How can a small protein grip a surface where greasy side chains lie among charged ones and exposed backbone? That is the problem posed by this patch of helices and loops on holo-[acyl-carrier-protein] synthase from the Terrabacteria group. All structures and binding effects described here are computed, and none has been measured.

The target sequence: MIIGVGVDIVEITRIAKILAGRGDKFLQRIFTGKELEVMPLKPATVAGRFAAKEAVVKALGVGIGLISWQEIEIIKDKLGKPKVKLTGKALKRAKVLGIAKIHLSISHSKTQAVAYVIGEG

The starting minibinder, 94 residues long: GKLEKLYKKIIKTPDMKELIRLAKEYEKTGDNKVFAKIAKLLIKMAKKYGPKILVKLIKFLKKNDIDENGYYAVVLYLAAFRVFRKRGYDKYFQ

Folding the sequences together gives this model.
């Protein structure tokens, strides 16, 4: 049963401009240490992973003020598929909703990254 | 000014030209082998010019290149952030 859906689209240039300015603060606020260690560090990838976290927040039906960005961790599995790991308040919210599995897909054009999320019970 | 002239001088060096070439390749490919070459060269250049000057140079490149020819300078900034964080140089990114 589909319990939650989230979609987000992010301009890659917007992310690139943030990274060019105070990129270190942005990266450290948004991503876990593990994500920062393994994630390909290019603007399109950063935009896609950020869009993915936004899509998860939307699928959980809460504002980011109740959930930390780092409670949503996105790491590719061995097949290259992005997987979502929830911790803390994000995990608790998913359990309250009855979401047992989160599906994620990320795609890019030359200018935009899009992510969509399905929370399945 | 004086720092800008220094940066323009460093940009013309073979090491800096190669670093830029590798950054453009990594932007296209995300290839970890290309990243490893970037990391090696960043460390070499940090030893030569000091990590503070190198980070300032990369920030200068970001300011002048963000919108037109891809994101190679942002790639260099992010690569330096990852490589130098492990060496305690992350304070120079503020």

Each round mutates the template, meaning the best binder so far. Residues belong to the binder unless marked as the target's.

Round 1. Is the binder improved by Ala23Gly/Ile66Asp/Phe81Arg? Ala23 has no steady target contact, loop residue Ile66 rests on target Ala16 and Lys17, and Phe81 in helix 5 covers target Asp24, Leu27 and Gln28.

Prediction: It appears not; binding worsens, and no reliable bound arrangement emerges. Two hydrophobic contact residues become charged, which probably makes them costlier to bury.

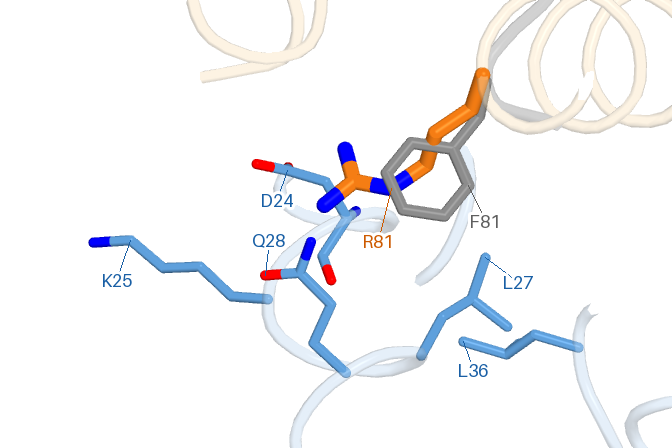
Phe81Arg overlaid on the template's pose, with the old side chain gray, the new one orange, and target residues including Asp24, Leu27 and Gln28 blue. In every panel, a dashed line is a polar contact in that particular model; the discussion ignores those that don't recur across predictions.

Round 2. Does Lys28Ile/Leu78Lys/Arg85Gly/Phe93Met make a better binder? Leu78 in helix 5 lies against target Leu19 and Leu41, while the other three only graze the target.

Prediction: No, a worse one, with no settled placement. Lysine likely suits the two target leucines poorly, and glycine may loosen helix 5.

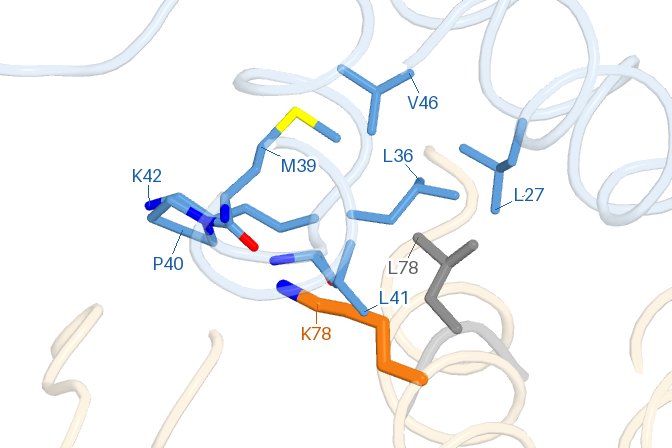
Leu78Lys overlaid on the template's pose, near target Leu27, Leu36 and Leu41.

Round 3. Is Ile66Asp/Tyr71Phe/Phe81Arg bad news for binding? Ile66 and Phe81 meet the target around its Ala16 and Leu27 respectively, and loop residue Tyr71 touches target Ile12, Ala16 and Pro43.

Prediction: Yes, binding suffers, and the docking is uncertain. The charged pair from round 1 recurs, so the effect of removing the tyrosine hydroxyl cannot be separated out.

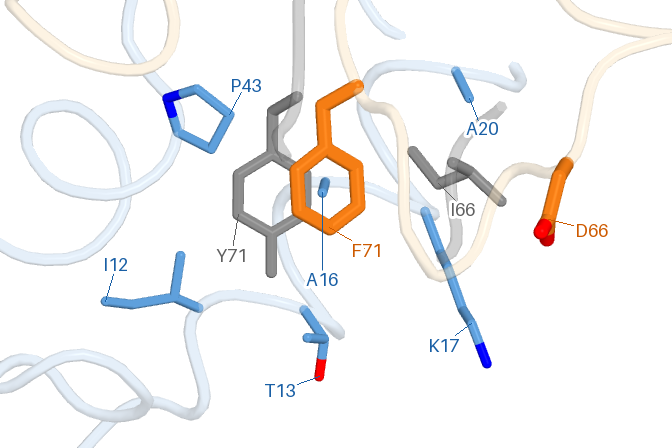
Tyr71Phe/Ile66Asp beside target Ile12, Ala16, Lys17 and Pro43.

Round 4. Is Leu54Phe/Ile66Asp/Phe81Arg better, worse or equivalent? Leu54 in helix 4 makes no lasting target contact, whereas Ile66 and Phe81 both sit in the interface.

Prediction: A worse binder, again without a dependable fit. Three different companions have now given the same result, which points to the shared pair without singling out either member.

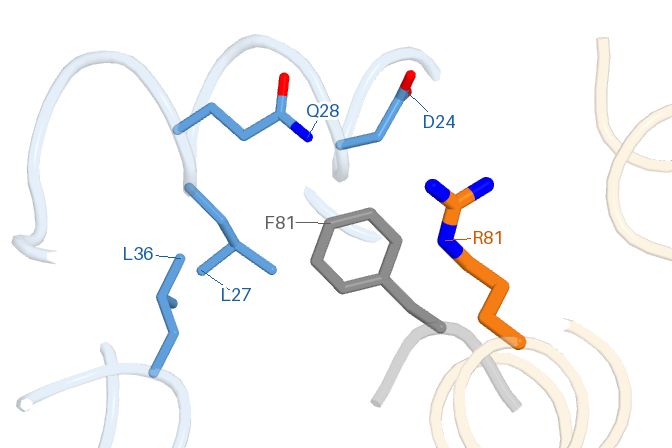
Phe81Arg beside target Asp24, Leu27, Gln28 and Leu36.

Round 5. Is the binder improved by Glu27Ser/Ile38Leu/Lys52Arg/Ile66Asp? Glu27 brushes target Lys42, Ile38 and Lys52 have no steady partner on the target, and Ile66 leans on target Ala16 and Lys17.

Prediction: It appears not; binding worsens and the complex is poorly defined. Phe81 is intact this time, so suspicion grows that aspartate cannot replace the nonpolar surface at 66, even with a target lysine nearby.

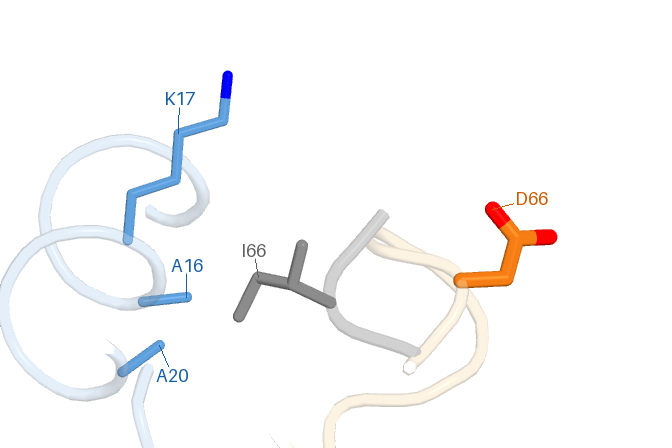
Ile66Asp overlaid on the template's pose, near target Ala16, Lys17 and Ala20.

Round 6. Does Tyr26Ile/Tyr71Ile/Arg85Val/Phe93Tyr make a better binder? Tyr26 in helix 2 hydrogen-bonds to the backbone of target Leu41, and Tyr71 covers target Ile12, Ala16 and Pro43. Arg85 and Phe93 are peripheral.

Prediction: No, a worse one, with no clear binding position. Isoleucine's side chain cannot make Tyr26's hydrogen bond, which may be part of the cost.

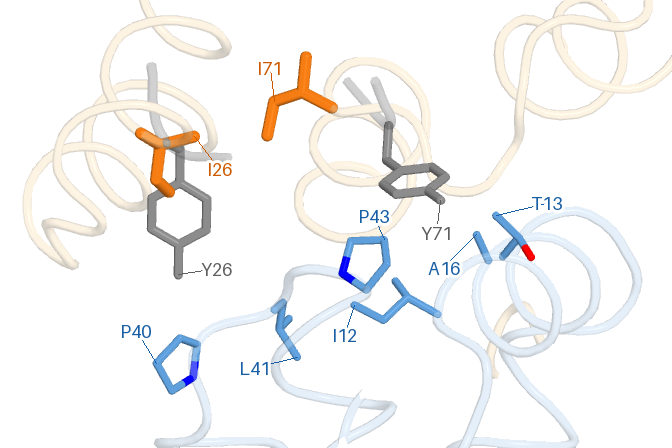
Tyr71Ile/Tyr26Ile overlaid on the template's pose, near target Ile12, Leu41 and Pro43.

Round 7. Is Gly30Ala/Lys62Met/Ile66Val/Phe81Tyr bad news for binding? Loop residue Gly30 grazes target Lys42, and Lys62 in helix 4 touches target Ala20 and hydrogen-bonds to its backbone. Ile66 meets target Ala16 and Lys17, and Phe81 meets target Asp24, Leu27 and Gln28.

Prediction: No, good news: binding rises greatly, and this becomes the template. Met62 lies on target Leu19 and Ala20. Tyr81 hydrogen-bonds to target Gln28 while covering target Asp24, Leu27 and Leu36. Ala30 stays marginal and Val66 has no steady contact. Elsewhere, Tyr26 and Phe35 close onto target Leu41, and Val74 shifts from target Leu19 to target Ala16, which Tyr71 releases. Added nonpolar packing and the new hydroxyl plausibly help, though no single mutation can take the credit.

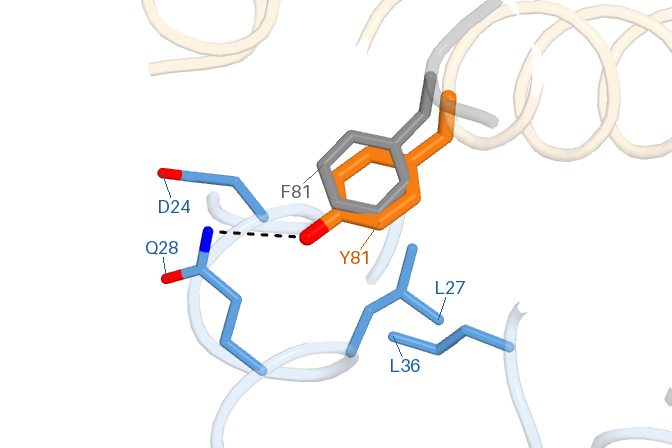
Phe81Tyr beside target Asp24, Leu27, Gln28 and Leu36.

Round 8. Is Phe35Ala/Lys63Met/Arg82Tyr better, worse or equivalent? Phe35 in helix 3 touches target Leu41, and Lys63 touches target Ala20. Arg82 in helix 5 hydrogen-bonds to the backbone of target Leu36, Glu37 and Met39.

Prediction: A far worse binder, lacking a credible fit. Arginine can donate hydrogen bonds to several carbonyls at once, a job one hydroxyl probably cannot fill. Alanine also removes a ring from beside target Leu41.

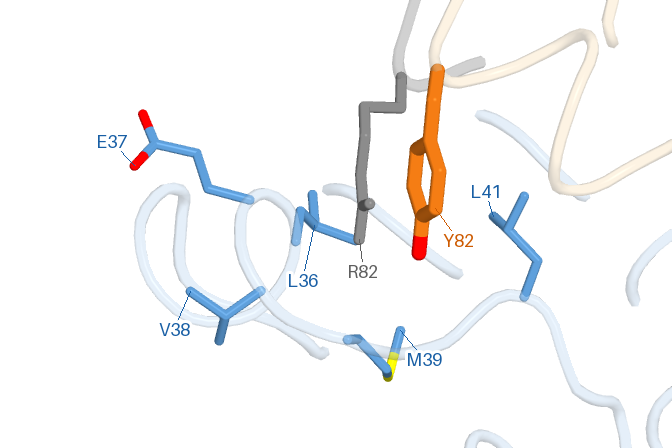
Arg82Tyr beside target Leu36, Glu37, Met39 and Leu41.

Round 9. Is the binder improved by Met62Lys/Tyr71Phe/Tyr81Arg? Met62 covers target Leu19 and Ala20, Tyr71 meets target Ile12, Thr13 and Pro43, and Tyr81 lies on target Leu27 and Leu36 while bonding to target Gln28.

Prediction: It appears not; binding worsens sharply, and the placement is unreliable. Putting two positive charges beside target leucines is a likely cause.

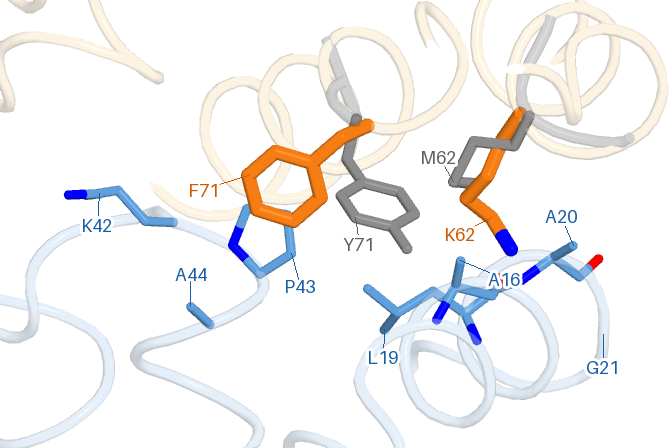
Tyr71Phe/Met62Lys overlaid on the template's pose, near target Leu19, Ala20 and Pro43.

Round 10. Does Glu27Ser/Met62Lys/Tyr71Phe make a better binder? Glu27 skims target Lys42, while Met62 and Tyr71 sit by target Leu19 and Pro43 respectively.

Prediction: No, a much worse one, with no trustworthy docking. Keeping Tyr81 is not enough, which suggests that lysine at 62, phenylalanine at 71 or both are costly, although Ser27 may contribute.

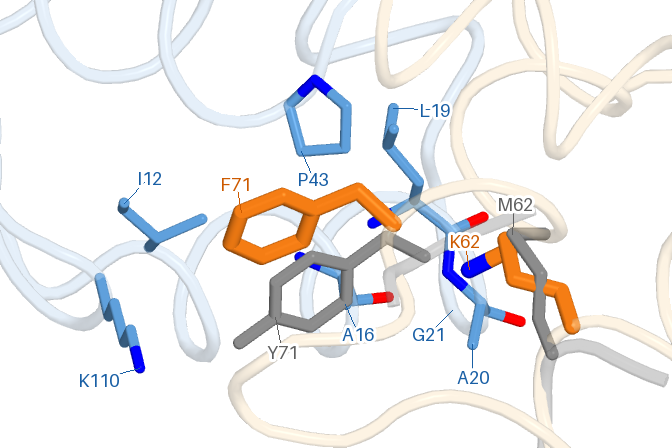
Met62Lys/Tyr71Phe overlaid on the template's pose, near target Ile12, Leu19, Ala20 and Pro43.

Round 11. Is Met62Ala/Tyr71His/Phe93Leu bad news for binding? Met62 rests on target Leu19 and Ala20, and Tyr71 on target Ile12, Thr13 and Pro43. Phe93 in helix 6 just reaches target Asp24.

Prediction: No, good news: binding rises, and this becomes the template. Ala62 keeps only target Ala20, His71 sits on target Ala16 and Pro43, and Leu93 stays marginal. Val74 regains target Leu19 as Tyr77 leaves it, and Arg82 loses its packing against target Glu37. Smaller side chains may let the surfaces settle together, but the contacts do not clearly explain the gain.

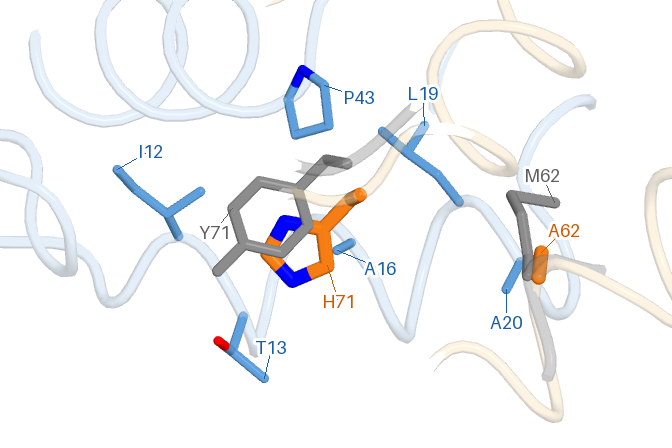
Tyr71His/Met62Ala beside target Ala16, Leu19, Ala20 and Pro43.

Round 12. Is Ala30Asp/Phe35Tyr/His71Ser/Leu93Asn better, worse or equivalent? Phe35 touches target Leu41, His71 spans target Ala16 and Pro43, and Ala30 and Leu93 lie at the fringe.

Prediction: A worse binder. Asp30 and Asn93 engage target Lys42 and Asp24 respectively, and Tyr35 keeps target Leu41, but Ser71 hardly reaches target Pro43. Tyr26 loses its backbone hydrogen bond, and Ala62 leaves target Ala20. The new contacts at the rim apparently do not repay these losses.

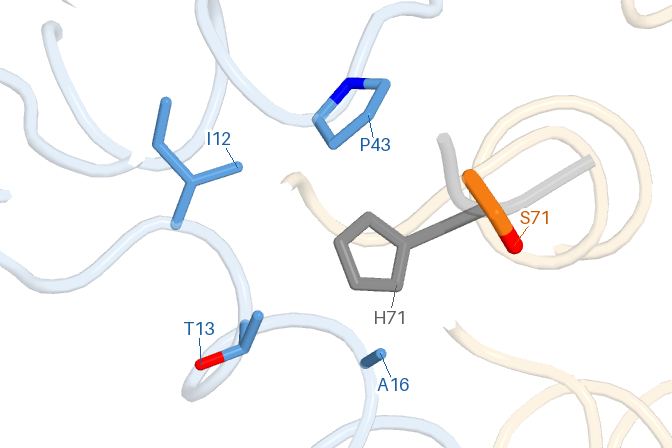
His71Ser beside target Ile12, Thr13, Ala16 and Pro43.

Round 13. Is the binder improved by Lys5Asp/His71Asp/Leu78Thr/Tyr81His? Lys5 has no steady target contact, and His71 covers target Ala16 and Pro43. Leu78 nestles among target Leu19, Leu27, Leu41 and Lys42, and Tyr81 lies on target Asp24, Leu27 and Leu36.

Prediction: It appears not; binding worsens greatly, leaving no convincing complex. Smaller, more polar side chains probably cover the target's leucines poorly.

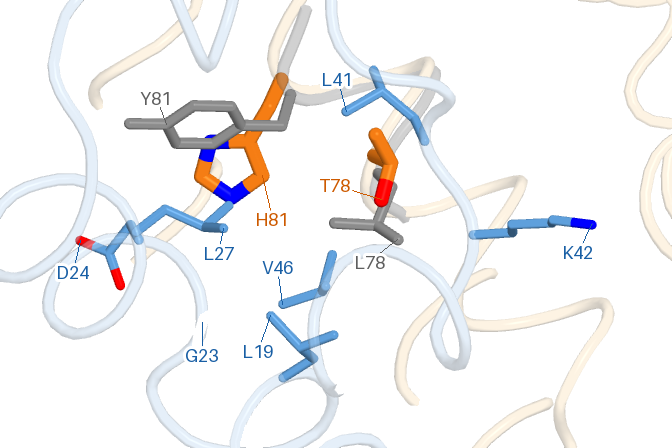
Leu78Thr/Tyr81His overlaid on the template's pose, near target Leu19, Leu27 and Leu41.

Round 14. Does Ala30Tyr/Tyr77Lys/Leu93Glu/Gln94Asn make a better binder? Tyr77 in helix 5 lies over target Gly23 and hydrogen-bonds to the backbone of target Asp24, a residue Gln94 also touches. Ala30 and Leu93 make only glancing contact.

Prediction: No, a far worse one, whose position is unresolved. Glycine leaves the target's backbone open to a flat ring, and flexible lysine may be a poor substitute.

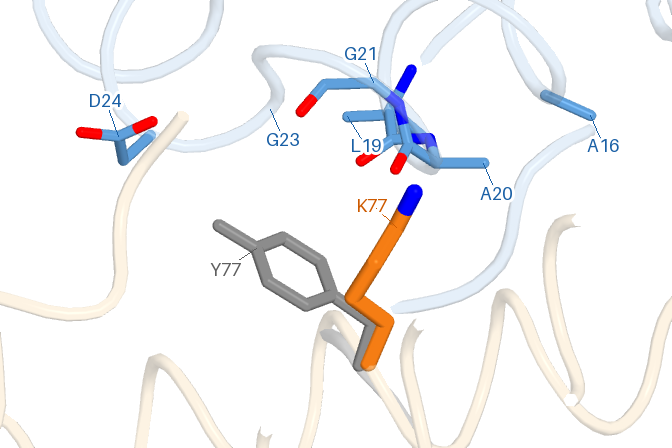
Tyr77Lys overlaid on the template's pose, near target Leu19, Gly23 and Asp24.

Round 15. Is Phe35His/Arg82Val/Arg85Lys bad news for binding? Phe35 and Arg82 both touch target Leu41, Arg82 bonds to the neighbouring target backbone, and Arg85 brushes target Gln28.

Prediction: Yes, binding suffers badly, with no reliable fit. Valine's side chain donates no hydrogen bonds and histidine is more polar than phenylalanine, so both may loosen the hold on this target loop.

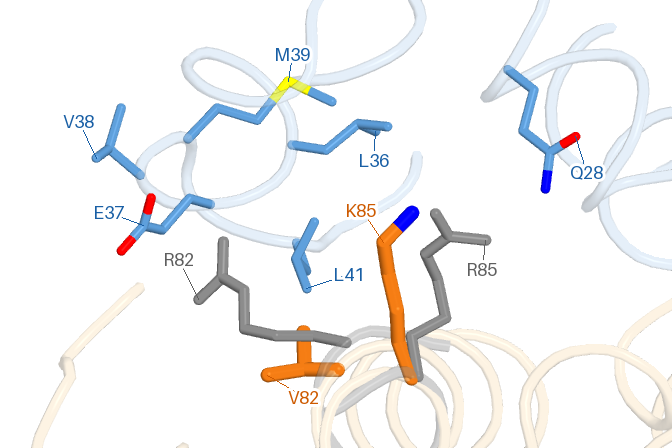
Arg82Val/Arg85Lys overlaid on the template's pose, near target Gln28, Leu36, Glu37 and Met39.

Round 16. Is Lys59Asn/Tyr77Ser/Arg82Tyr/Gln94Glu better, worse or equivalent? Lys59 in helix 4 hydrogen-bonds to the backbone of target Gly21, Tyr77 and Arg82 make their own bonds to the target's backbone, and Gln94 touches target Asp24.

Prediction: A much worse binder, with uncertain docking. Several backbone bonds are probably lost together, and Glu94 may repel target Asp24.

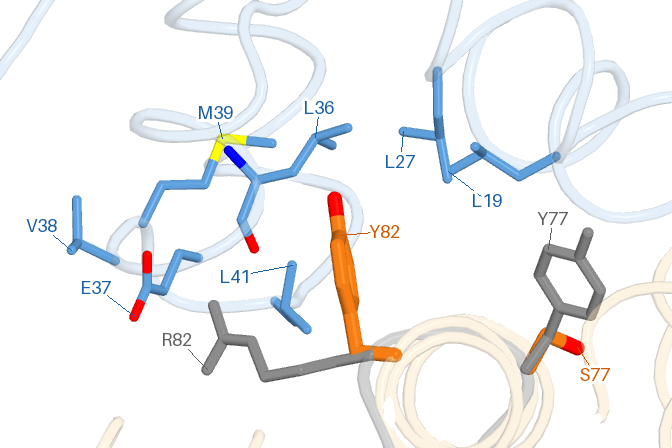
Arg82Tyr/Tyr77Ser overlaid on the template's pose, near target Leu19, Leu36, Glu37 and Met39.

Round 17. Is the binder improved by Glu27His/Ala62Gly/Val75Leu/Tyr81His? Glu27's backbone hydrogen-bonds to target Lys42, which Val75 also touches. Ala62 meets target Ala20, and Tyr81 covers target Asp24, Leu27 and Leu36.

Prediction: It appears not; binding falls steeply, and no clear arrangement remains. Histidine at 81 offers less nonpolar surface and glycine may weaken helix 4, though the four effects are entangled.

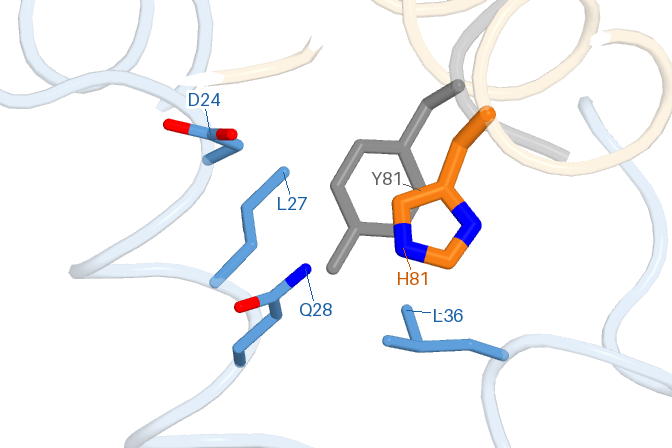
Tyr81His beside target Asp24, Leu27, Gln28 and Leu36.

Round 18. Does His71Phe/Val74Gly/Arg82Met/Gln94Phe make a better binder? His71 and Val74 share target Ala16 and Pro43, with Val74 also reaching target Leu19. Arg82 holds the target's backbone, and Gln94 meets target Asp24.

Prediction: No, a far worse one, without a dependable placement. Glycine likely leaves a hollow, and methionine has much of arginine's length but none of its hydrogen-bond donors.

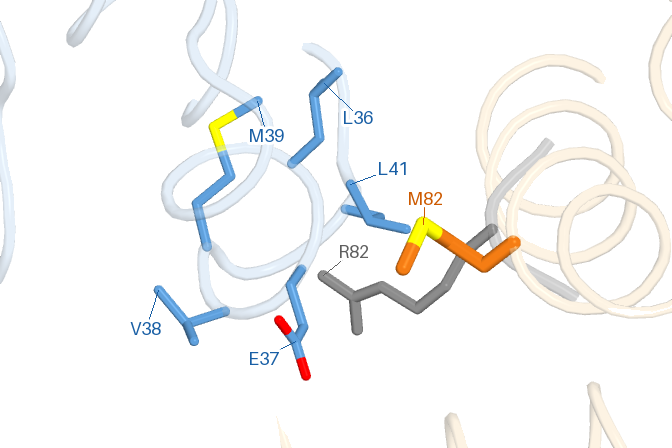
Arg82Met overlaid on the template's pose, near target Leu36, Glu37, Met39 and Leu41.

Which design comes out best? The round 11 template is predicted to bind far better than the start, with a confidently modelled interface. It carries Gly30Ala/Lys62Ala/Ile66Val/Tyr71His/Phe81Tyr/Phe93Leu.

Its sequence: GKLEKLYKKIIKTPDMKELIRLAKEYEKTADNKVFAKIAKLLIKMAKKYGPKILVKLIKFLAKNDVDENGHYAVVLYLAAYRVFRKRGYDKYLQ

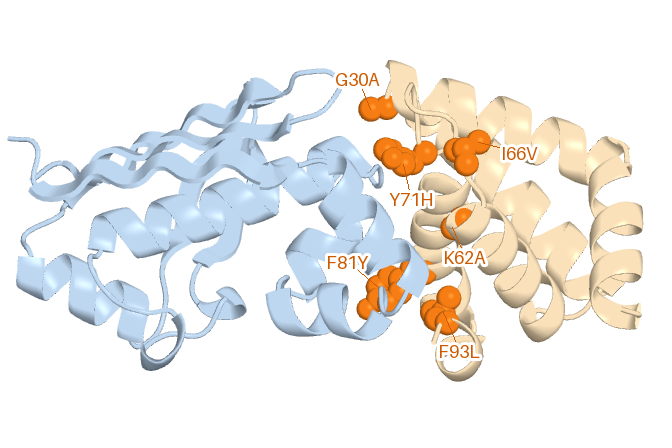
The final complex, with the target pale blue, the binder pale orange, and side chains that differ from the start as orange spheres.

What does this target want from a binder? The predictions favor a nonpolar centre ringed by hydrogen bonds to the target's backbone. Helix 5 carries most of it: Val74, Val75, Leu78 and Tyr81 cover the patch around target Leu19, Leu27, Leu36 and Leu41, while Tyr77 and Arg82 bond to the backbone. Tyr26 and Phe35 add rings against target Leu41, and Tyr26 and Lys59 supply further backbone bonds. Near target Ala16 and Ala20, the favored designs have alanine or methionine at 62 and a polar ring, histidine or tyrosine, at 71.

Because mutations always come in groups, each preference is an inference. With that caution, the predictions favor keeping Arg82, and avoiding new charges at 62, 66, 71, 77, 78 and 81, glycine within helices, and rim contacts gained at the expense of central ones.